User: The target is a Gossypium mitochondrial transcription termination factor family protein.

Target sequence: MNVLRGIGVPESNILLLLNRQPRSLLYNPVRLKEIVEKAERMGFDPSTKMFLSVVIALKSMTKSTLEKKFDVYRRWGWSEQEIHEAFRRHPLCMTVSEDKVMAIMDFLVKKMGYSSTLIAKQPSILWKSFRKNIVPRALFARELLSQGLVNDLKLSVLFDTSEKDVC

Starting nanobody, numbered sequentially rather than by an antibody scheme: QVQLQESGGGLVQPGGSLRLSCAASGFPISKRPMFWVRQAPEKGLEWVSTILPDPSDIYYKESVKGRFTVSRDNAKNTLYLQMNSLKPEDAAQYYCATLELTEDLTLRRYRGQGTQVTVSS

All structures and changes in binding here are predicted, not measured.

The first design changes the binder's D to W at position 104 in CDR3, where the aspartate forms a salt bridge with target K154. What is the predicted effect on binding?

Advisor: Decline. It is a large one, and the variant has no reliable pose. Tryptophan cannot form the salt bridge, and its bulk may be hard to accommodate.

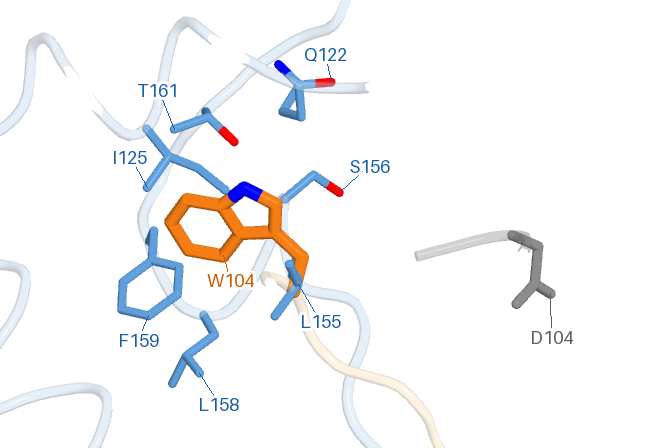
D to W at position 104, overlaid on the earlier pose, with the old side chain gray, the new one orange and target residues including L155, S156 and F159 blue. In every panel, a dashed line is a polar contact in that particular model; a bond that most other predictions lack is treated as absent in the text.

User: Binder T106 in CDR3 rests against target D152. With T to S at position 106, is predicted binding weaker than for the running best?

Advisor: Yes, far weaker, with no dependable placement on the target. Serine keeps the hydroxyl but lacks the methyl group, so threonine's branched shape may support the packing or hold the loop extended.

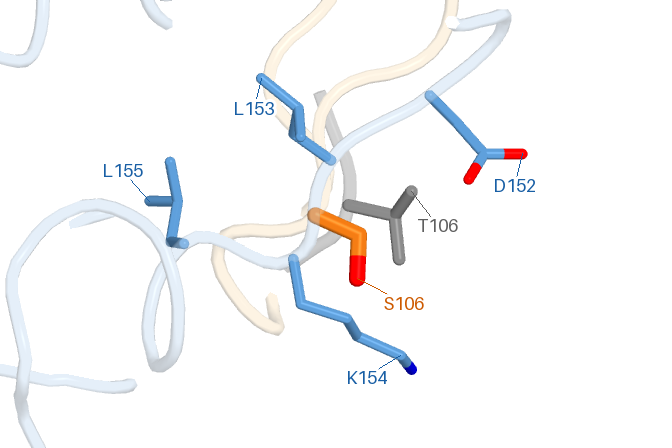
T to S at position 106, overlaid on the earlier pose near target D152 and K154.

User: Is it correct that T to D at position 106, at the same contact with target D152, is predicted to outperform the running best?

Advisor: No, it underperforms, and its pose is uncertain. Aspartate may repel D152, but since neutral serine also loses, the missing threonine shape is a likelier common cause.

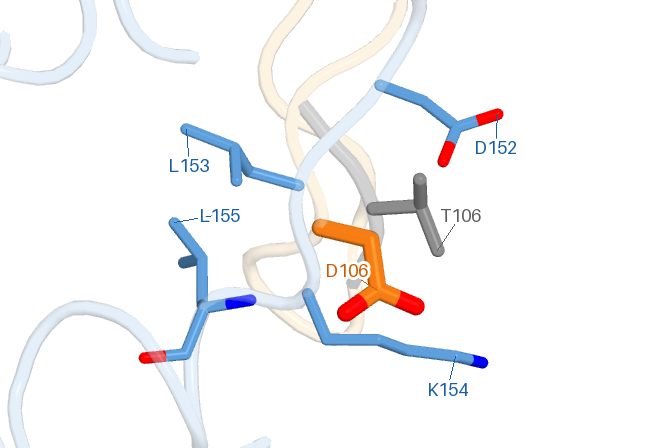
T to D at position 106, overlaid on the earlier pose near target D152 and K154.

User: Binder R108 in CDR3 lies against target D152 and forms a salt bridge with it. True or false: R to W at position 108 weakens predicted binding.

Advisor: True, by a wide margin. No clear binding arrangement emerges, possibly because a rigid, neutral ring suits this acidic spot less than a flexible, positive side chain.

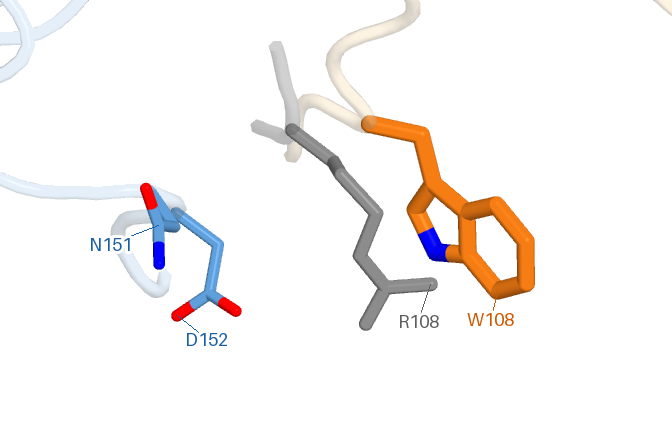
R to W at position 108, overlaid on the earlier pose near target N151 and D152.

User: In CDR2, binder D57 makes a salt bridge to target K111. Is D to T at position 57 expected to make the binder stick better?

Advisor: No, predicted binding stays roughly where it was. T57 makes no consistent contact, and binder D54 also loses its bridge to K111, suggesting that these charge pairs contribute little. The mutation is not kept.

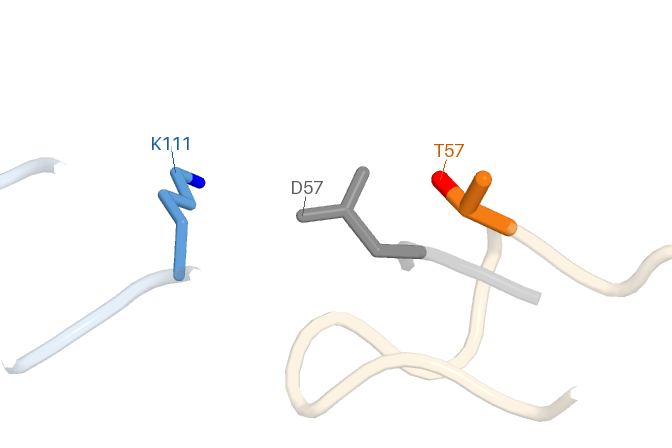
D to T at position 57, beside target K111.

User: Binder L105 in CDR3 touches target L118 and K121, and shares a backbone hydrogen bond with target L155. What verdict describes the predicted effect of L to P at position 105?

Advisor: Decline. The variant cannot be placed with confidence. Proline lacks an amide hydrogen and restricts the backbone, so it may disturb that pairing while giving up leucine's packing.

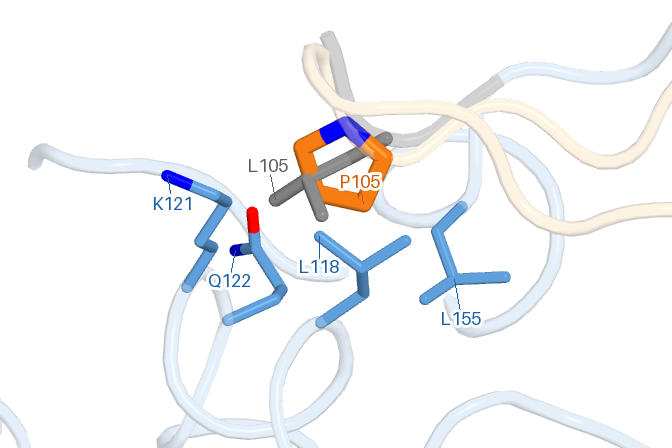
L to P at position 105, near target L118, K121 and L155.

User: Binder F35 in CDR1 sits against target R142 and S146. Is the design with F to Q at position 35 predicted to bind less well than the running best?

Advisor: Yes, much less well, and without a trustworthy pose. Flexible, polar glutamine probably cannot replace the ring's broad packing surface.

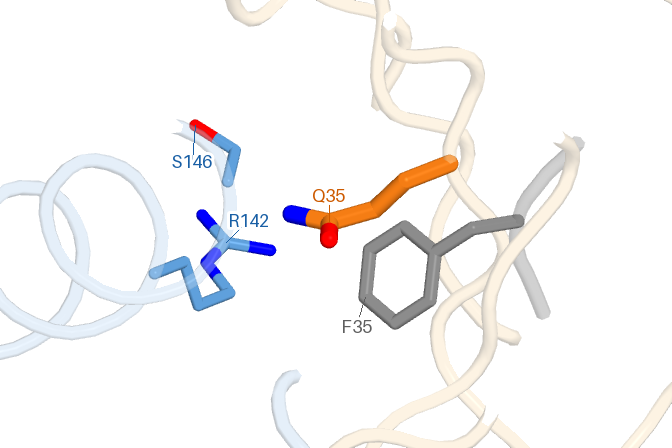
F to Q at position 35, near target R142 and S146.

User: Binder L101 in CDR3 nestles among target Y114, L118 and L155. Is it correct that L to W at position 101 beats the running best in predicted binding?

Advisor: No, it falls far behind, and its position on the target is unresolved. Tryptophan is also hydrophobic, so its size or shape is the likely problem.

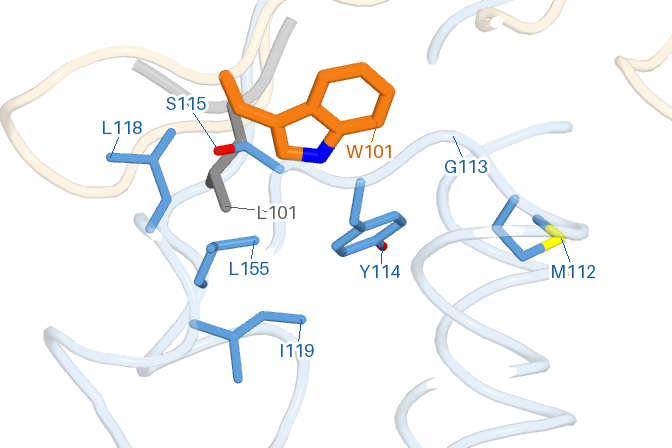
L to W at position 101, near target Y114, L118 and L155.

User: Binder R109 in CDR3 touches target L145 and hydrogen-bonds to its backbone. It also bonds to target N151, including backbone to backbone. True or false: R to L at position 109 weakens predicted binding.

Advisor: True, it becomes far weaker. There is no reliable pose to show why, though branched leucine may fit poorly against this polar edge. The starting design remains the running best.

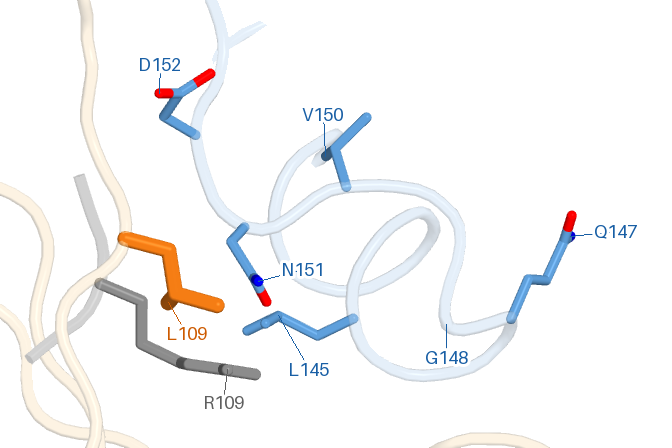
R to L at position 109, near target L145, G148 and N151.

User: Binder L52 in CDR2 only grazes target K111 and R142. Would you expect L to N at position 52 to make the binder stick better?

Advisor: Yes, predicted binding improves, and this becomes the running best. N52 hydrogen-bonds to R142, while binder L105 gains packing against target L155. A small polar group probably suits the arginine better than leucine does.

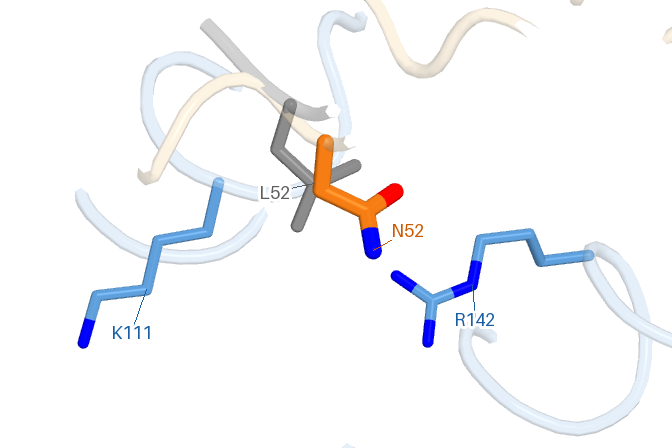
L to N at position 52, near target K111 and R142.

User: With N52 kept, take R to A at position 109, replacing the arginine that contacts target L145 and N151. What is the predicted change in binding?

Advisor: None. The designs are about level, so R109 stays. Alanine retains the L145 packing and the backbone bond to N151, and binder R108 gains a salt bridge with target D152. The arginine's side-chain bonds thus seem dispensable here, which points to shape as leucine's problem, although that design lacks N52.

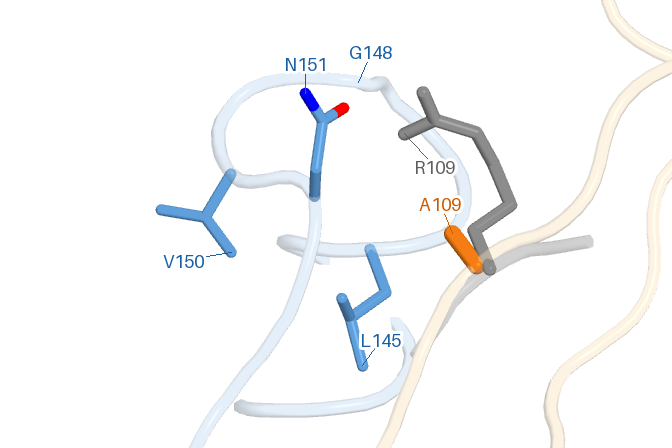
R to A at position 109, near target L145 and N151.

User: In the running best, P53 in CDR2 makes only glancing contact with target K110 and K111. Does P to L at position 53 lower predicted binding?

Advisor: No, it raises it, and the mutation is carried forward. L53 lies against target K111 and G113, although binder P33 loses contact with target M112. Leucine's longer reach probably covers this surface better.

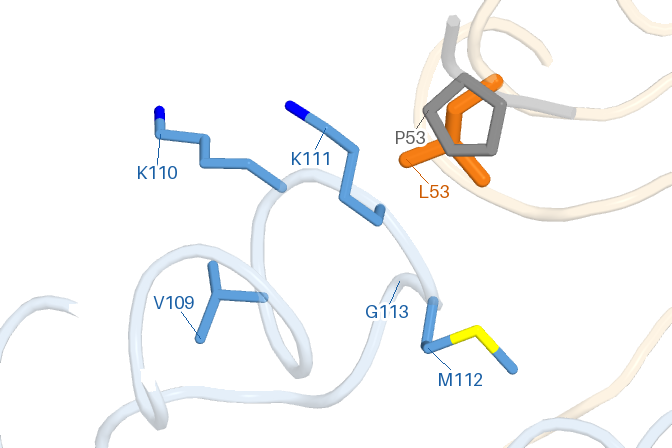
P to L at position 53, near target K110, K111 and G113.

User: Binder L99 in CDR3 now touches target R142 and L145. Is it correct that L to F at position 99 is predicted to outperform the running best?

Advisor: Correct, and it takes over as the running best. F99 keeps both contacts and adds target Y114, suggesting that the ring fills the space more fully. Binder L107 gains packing with target L155, and binder R109 with target G148 and N151. However, R109 loses a hydrogen bond to N151, and binder R108 no longer rests on target D152.

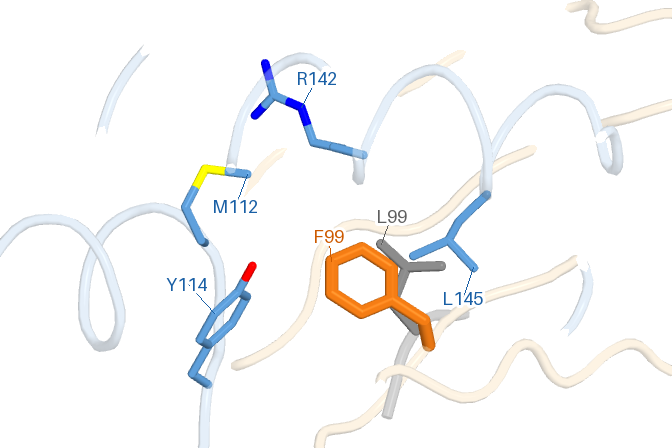
L to F at position 99, near target Y114, R142 and L145.

User: Binder N52 hydrogen-bonds to target R142. True or false: with L53 and F99 in place, N to L at position 52 weakens predicted binding.

Advisor: True, greatly, so N52 stays. Leucine leans on target K111, and binder D57 gains a salt bridge there, but the bond to R142 disappears. Binder P33 also loses contact with R142, and binder framework residue W47 with target S146 and Q147. Asparagine may therefore help seat this whole face.

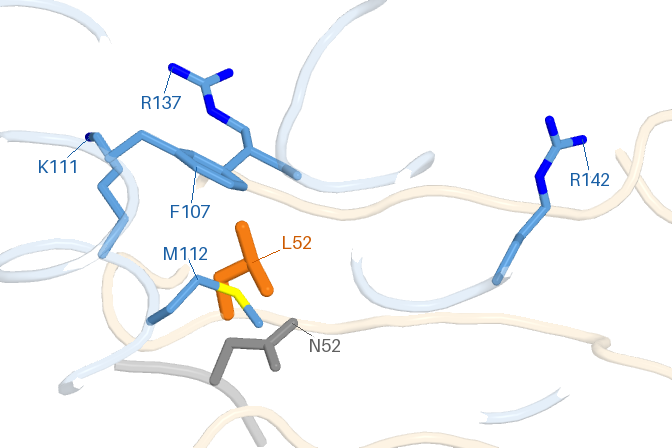
N to L at position 52, near target K111 and R142.

User: Binder L107 in CDR3 contacts target Y114, L145 and L155, and pairs its backbone with target L153. Is L to S at position 107 expected to help the binder stick?

Advisor: No, predicted binding is much worse, with no convincing pose. Small, polar serine probably leaves that hydrophobic patch unfilled.

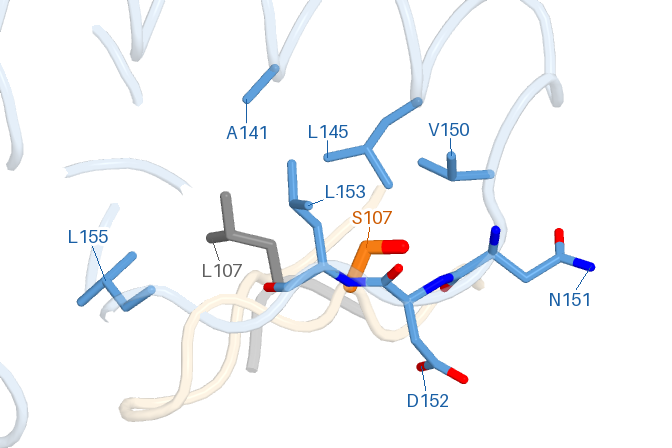
L to S at position 107, overlaid on the earlier pose near target L145, L153 and L155.

User: Which design is best overall, and what does this target want from a binder?

Advisor: The best combines L to N at position 52, P to L at position 53 and L to F at position 99. It is predicted to bind far better than the start, with a confidently modelled interface.

Final sequence: QVQLQESGGGLVQPGGSLRLSCAASGFPISKRPMFWVRQAPEKGLEWVSTINLDPSDIYYKESVKGRFTVSRDNAKNTLYLQMNSLKPEDAAQYYCATFELTEDLTLRRYRGQGTQVTVSS

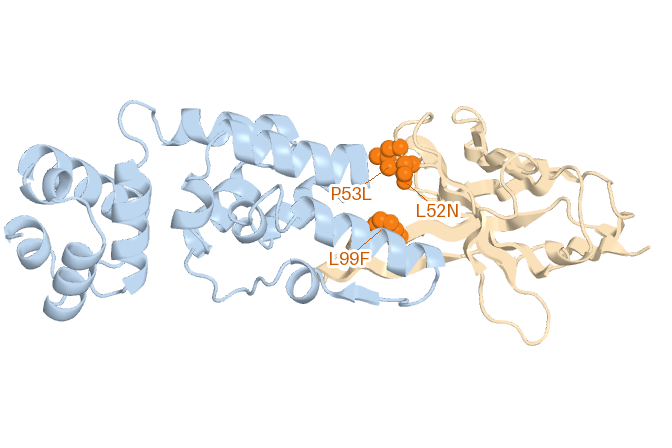
The final complex, with the target pale blue, the binder pale orange and the side chains that differ from the start as orange spheres.

The predictions favor a hydrophobic CDR3 face, with F99, L101, L105 and L107 covering target Y114, L118, L145 and L155. Binder positions 105, 107 and 109 pair their backbones with target L155, L153 and N151, and threonine is preferred at 106. Around target R142, the favored binder residues are aromatic F35 and hydrogen-bonding N52, with leucine at 53 reaching toward target K111 and G113.

The binder's salt bridges to target K111 appear optional, and position 109 tolerates alanine. The predictions disfavor tryptophan at binder positions 101, 104 and 108, proline at 105, serine or aspartate at 106, leucine at 52 or 109, and the polar replacements glutamine at 35 and serine at 107.